Reading a minibinder interface on aspartate kinase

The surface this binder covers on bacterial aspartate kinase is mostly helical, with charged arginines and aspartates set among small nonpolar alanines and valines. The binder is a 77-residue miniprotein that meets this patch with strands and loops.

Target sequence: MSQPENDLAVLLRTMQPELHPGAFAFIALPRDADVSVSEVIATFREAEGLTVVVDEETAARRGWPVLFRAAWITLTVHSDLAAVGLTAAFARALGAAGISCNVMAAAYHDHIFVPFDDGPRARDVLVALQRDAMRR

Starting binder: GIKPGDEYAVIFETKKDADEAMAEVKKIPGVEPEKSPSGKGIYVTAKDDAAAEKLEKVFEIWRNKYRPAIVLVAKAQ

In silico complex, binder last:
Amino acid sequence: MSQPENDLAVLLRTMQPELHPGAFAFIALPRDADVSVSEVIATFREAEGLTVVVDEETAARRGWPVLFRAAWITLTVHSDLAAVGLTAAFARALGAAGISCNVMAAAYHDHIFVPFDDGPRARDVLVALQRDAMRR
Amino acid sequence: GIKPGDEYAVIFETKKDADEAMAEVKKIPGVEPEKSPSGKGIYVTAKDDAAAEKLEKVFEIWRNKYRPAIVLVAKAQ
């Protein structure tokens, strides 16, 4: 297992964005909803309920109303959770392009969820950010 | 204004618009355009001040003709 990267310039140069095929769904469930860890991509427990992120097929199978239909982009660099600047950089670039950005940091990679129709152009913007870093 | 070395991502509504814009911007000396992975975007950087001036004029035309998103990519620290 390689060491996680925390140098911003290196992170930006090596954060090759990968756009996952298919659509994903953000869903708001009751806090006590019957949800298996294996059927979700992500969860977040709030006072009001349990947010889950699943593929579109799972949402349809469970009959869950979709709150937000998303495209999923993974930044493939192994980023250190303590690293400074990476999230600020890509969130600013996506914001400048008018793209809603929902970030989930994980043990190995940052994951970005955008409106489904914005997936390809969000990836374009992130590639542009990487290209800029590679010219430095 | 546009400074040499600044990276712009110009995202068009359609691939057709991007292709037309690409043909236009390729004619500008010192502008190194490249198509984005989606085919709807163009990445551009001006090599020098002369190229930057011409690119600025092209961006103004594009804003009226295609209404693209023109994004200055934040510089690395």

All structures here are computed rather than measured, so read every effect on binding as a prediction. Each candidate makes one mutation in the parent, meaning the best design so far.

How does S to H at position 38 bind compared with the parent?

Prediction: Far more weakly. The binder's loop serine rests against target P120 and hydrogen bonds to D124, while the histidine candidate has no reliable placement. The ring may be too large for this spot.

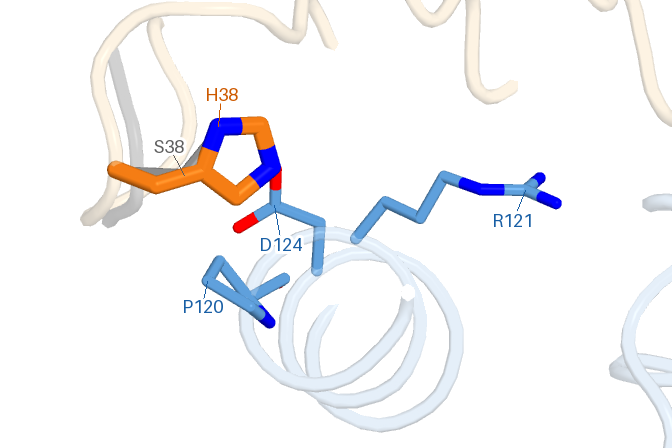
S to H at position 38, overlaid on the parent's pose, with the old side chain gray, the new one orange and target P120, R121 and D124 blue. Throughout, dashed lines are the polar contacts of just the one model drawn; only those that persist from model to model count as bonds in the text.

Is there a binding penalty from Y to T at position 43?

Prediction: Yes, a large one. The tyrosine hydrogen bonds to the backbone of target D124 and lies against V127, A128 and R131. Threonine probably cannot span that stretch, and no convincing complex emerges.

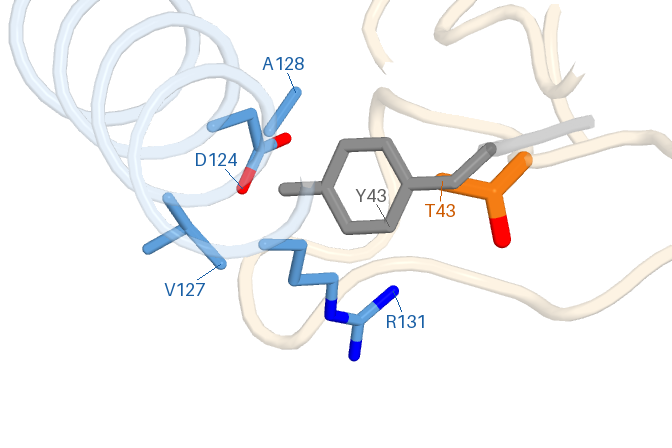
Y to T at position 43, with target D124, V127, A128 and R131.

Should A to L at position 9 keep, gain or lose binding?

Prediction: It is likely to gain. Alanine, on the binder's first strand, only grazes target A128, whereas leucine packs against D124 and V125. Filling that space seems to outweigh the packing lost between binder E7, E34 and Y43 and target D132, R131 and D124, respectively. This candidate becomes the parent.

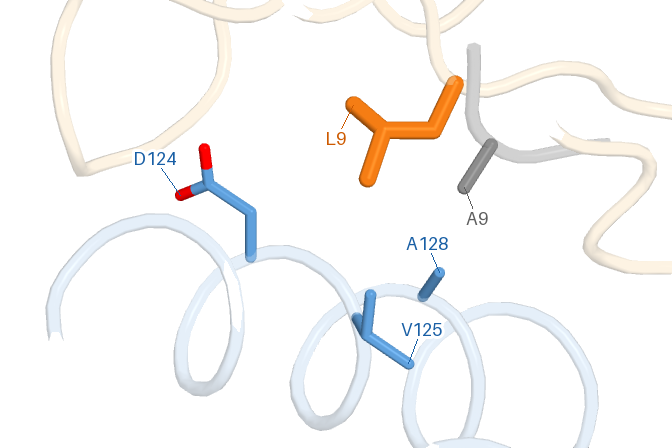
A to L at position 9, with target D124, V125 and A128.

Would P to L at position 37 be preferred over the parent?

Prediction: No, the parent binds far better. The loop proline sits against target V127, and with leucine the binder's placement becomes uncertain. Proline's rigidity may hold the neighboring serines in position.

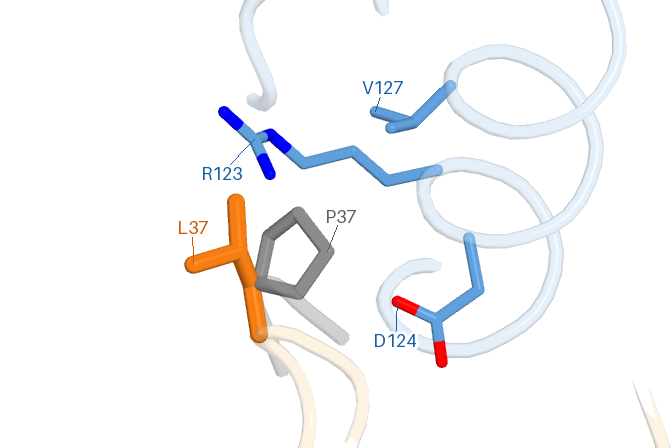
P to L at position 37, with target R123, D124 and V127.

What does S to K at position 36 mean for binding?

Prediction: Greatly reduced binding. Serine touches and hydrogen bonds to target D124. Lysine could in principle pair with that aspartate, yet it yields no dependable complex, suggesting that fit matters more than charge here.

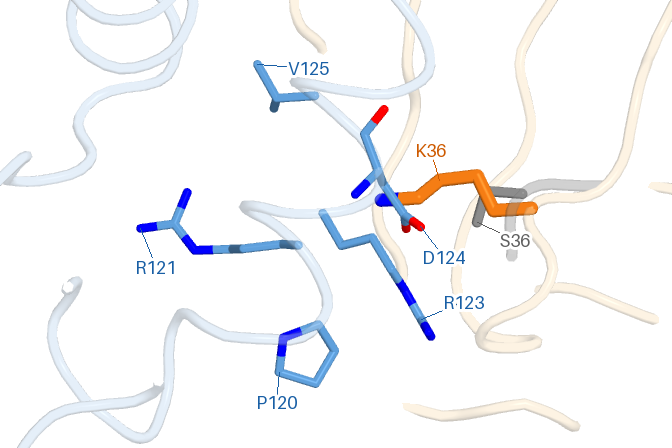
S to K at position 36, overlaid on the parent's pose, with target P120, R121, R123, D124 and V125.

Should E to R at position 7 bind worse than the parent?

Prediction: Yes, far worse. The glutamate forms salt bridges with target R131 and R135. Arginine would face both with a like charge, which may be why this candidate finds no settled position.

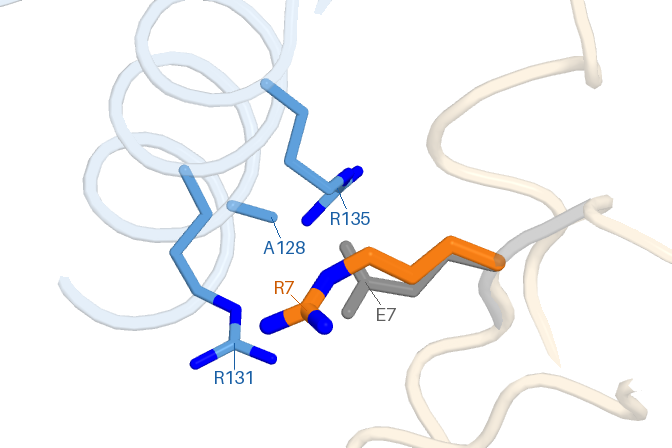
E to R at position 7, overlaid on the parent's pose, with target A128, R131 and R135.

How does S to E at position 36 compare with the parent?

Prediction: It binds much more weakly. The serine that hydrogen bonds to target D124 is gone, and the placement is again unreliable. Charge repulsion may contribute, but lysine also fares badly, so excess length is the likelier shared cause.

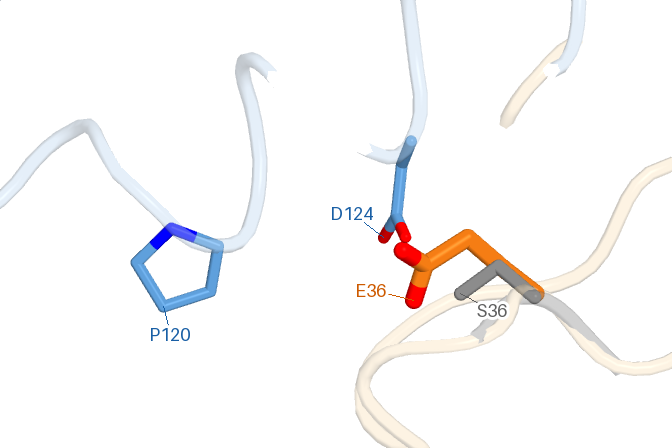
S to E at position 36, overlaid on the parent's pose, with target P120 and D124.

Does A to L at position 74 carry a binding penalty?

Prediction: Yes, it does. Alanine, on the binder's fourth strand, touches target D132, and leucine keeps that contact while also reaching R135. The contacts do not explain the loss.

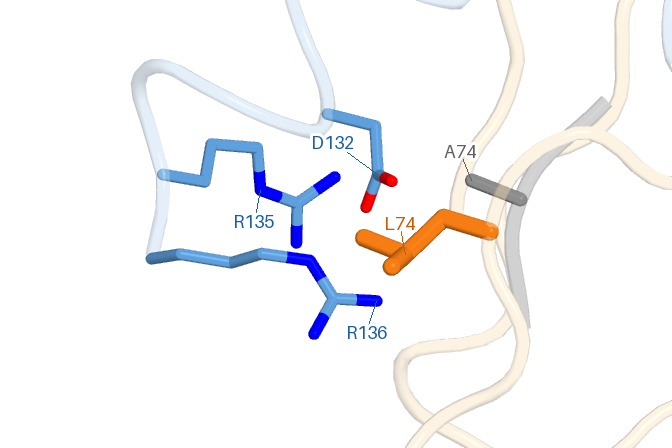
A to L at position 74, with target D132, R135 and R136.

Is E to D at position 34 expected to keep, gain or lose binding?

Prediction: A gain is likely. Both acids form a salt bridge from the binder's second strand to target R131, but aspartate also packs against it in this model. The shorter side chain may hold the pair more snugly. The mutation joins L9 in the parent.

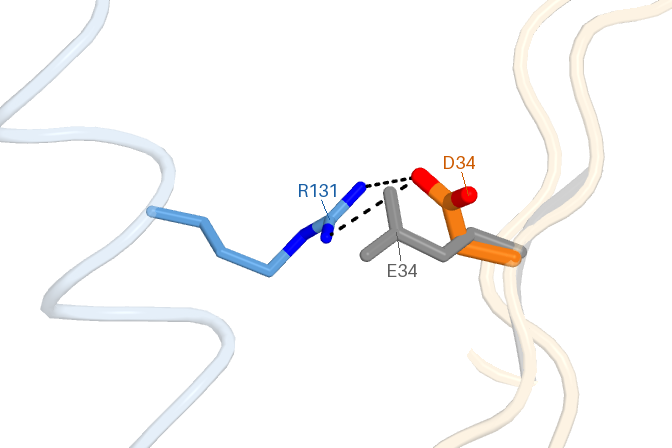
E to D at position 34, with target R131.

Would I to H at position 11 be a better choice for engaging the target?

Prediction: Yes, it binds better. Histidine keeps isoleucine's contact with target R121 and adds a hydrogen bond to D124, although binder P37 loses touch with target R123. A polar ring plausibly suits these charged neighbors better than a hydrocarbon does. H11 is carried forward.

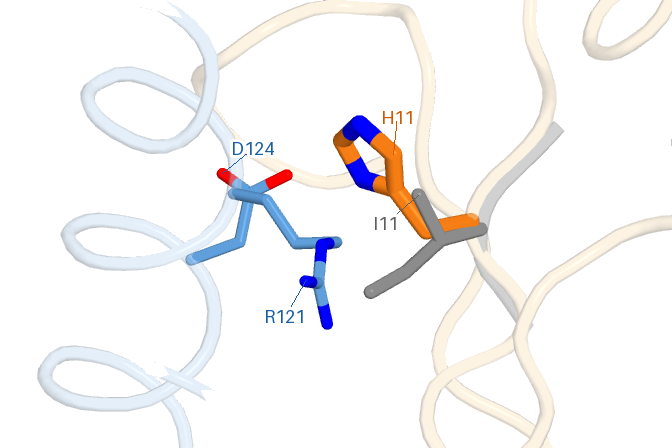
I to H at position 11, with target R121 and D124.

What is the consequence of E to L at position 7?

Prediction: Sharply reduced binding. The salt bridges to target R131 and R135 disappear, and the binder sits differently, with leucine just brushing target R69. Even a neutral replacement appears to remove an anchor.

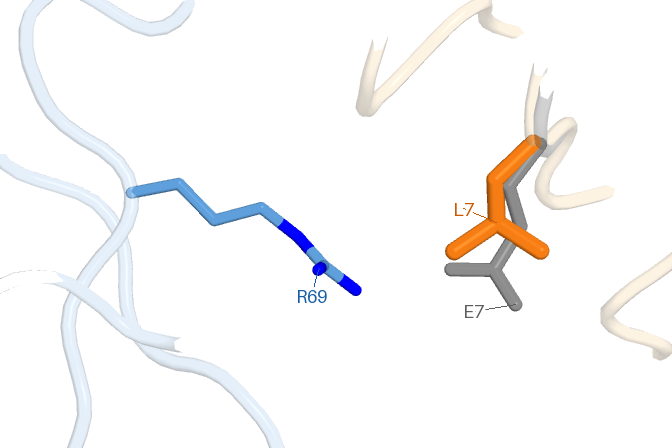
E to L at position 7, with the parent overlaid on the new pose and target R69 drawn.

Should V to I at position 73 weaken binding?

Prediction: Yes, by a wide margin. Both side chains rest on target A128, but binder Q77 loses its hydrogen bond to the backbone of target R135. The extra carbon may nudge the end of the chain, though the contacts hardly account for so large a drop.

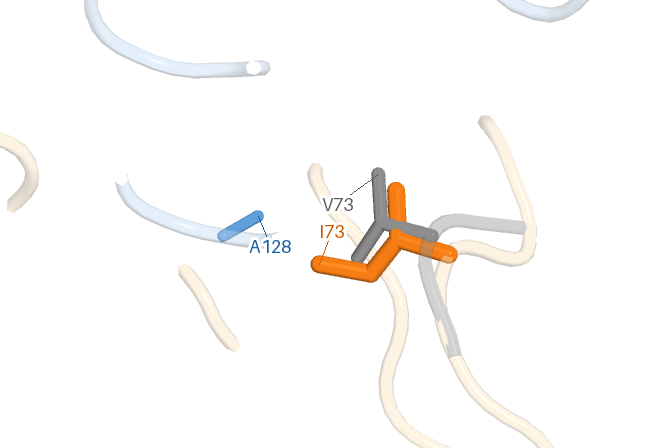
V to I at position 73, with target A128.

How does D to I at position 34 bind relative to the parent?

Prediction: Far more weakly. The salt bridge to target R131 is lost, the binder shifts, and isoleucine finds no consistent partner. Since both acids make that bridge, negative charge is probably what counts.

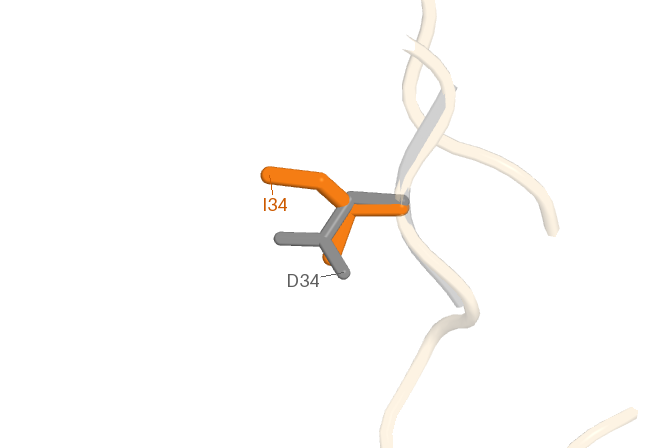
D to I at position 34, with the parent overlaid on the new pose.

Any binding penalty from E to Y at position 7?

Prediction: Yes, a heavy one. Glutamate's pairing with target R131 and R135 gives way to a different arrangement, in which tyrosine only skims target R69. A hydroxyl seems to be no substitute for a charge.

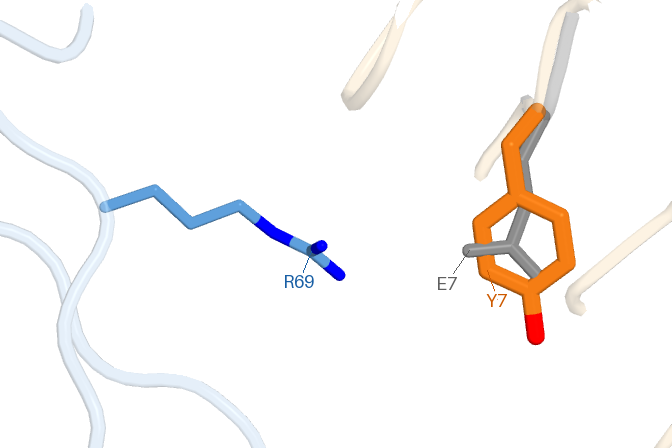
E to Y at position 7, with the parent overlaid on the new pose and target R69 drawn.

Does E to F at position 7 keep, gain or lose binding?

Prediction: It is likely to lose a great deal. The binder again changes position, and phenylalanine makes no lasting contact. Aromatic rings can stack on arginines, but that apparently cannot replace the salt bridges to target R131 and R135.

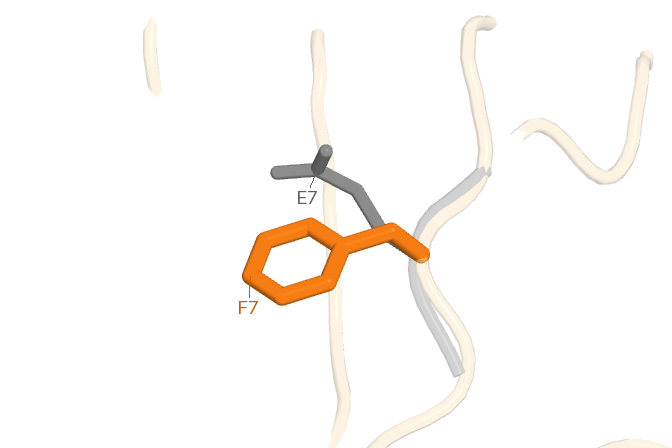
E to F at position 7, with the parent overlaid on the new pose.

Is P to F at position 37 preferable to the parent?

Prediction: No, the parent binds much better. Proline leans on target V127, whereas the phenylalanine candidate cannot be placed with confidence. As with leucine, a larger nonpolar group may crowd the site or change the loop's shape.

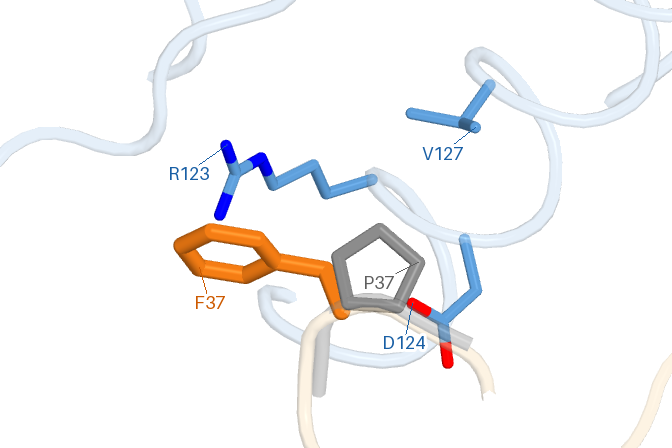
P to F at position 37, overlaid on the parent's pose, with target R123, D124 and V127.

What does V to E at position 73 do to binding?

Prediction: It reduces binding greatly. Glutamate trades valine's contact with target A128 for a salt bridge to R135, plus packing on D132 and a hydrogen bond to its backbone. It also brings a like charge close to D132. Binder E7 gains packing on target R135, while binder Q77 loses its hydrogen bond there, as it does with isoleucine at position 73. Both results suggest a site sized for valine, with repulsion perhaps adding to the cost here.

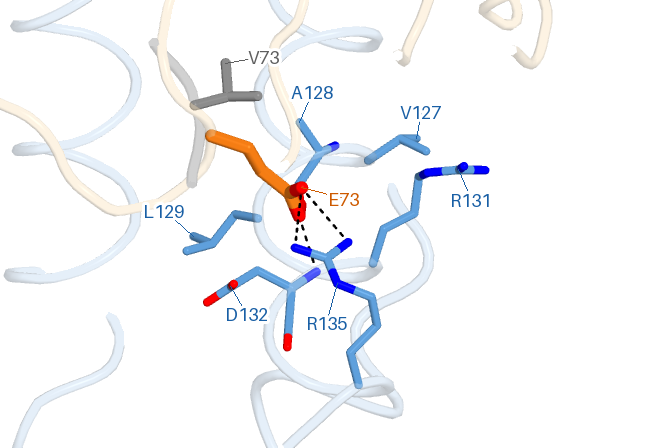
V to E at position 73, with target residues including A128, D132 and R135.

The best design overall combines A to L at position 9, I to H at position 11 and E to D at position 34. It is predicted to bind far better than the start, and its interface is modeled with confidence.

Final binder: GIKPGDEYLVHFETKKDADEAMAEVKKIPGVEPDKSPSGKGIYVTAKDDAAAEKLEKVFEIWRNKYRPAIVLVAKAQ

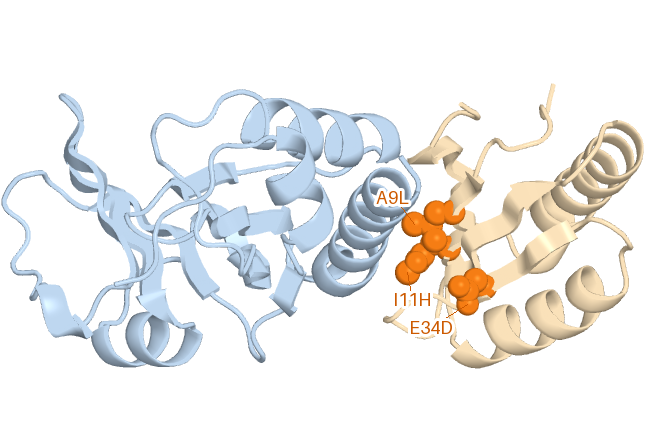
The final complex, with the target pale blue, the binder pale orange and side chains that differ from the start as orange spheres.

The predictions favor a binder that answers the target's arginines with acids: E7 pairs with target R131 and R135, and position 34 pairs with R131, with aspartate preferred to glutamate. They also favor surrounding target D124 with hydrogen bonds, from the binder's small S36 and S38, from H11, and from Y43, which reaches the target's backbone.

Nonpolar contacts appear to need the right size. The models favor binder L9 against target D124 and V125, rigid P37 against V127, the Y43 ring and V73 against A128, and small A74 beside D132. Binder V71 also touches target A97, though no candidate tests it. For predicted binding, avoid neutral or positive residues at position 7, losing the acid at 34, shrinking Y43, and adding bulk at positions 36 to 38, 73 or 74.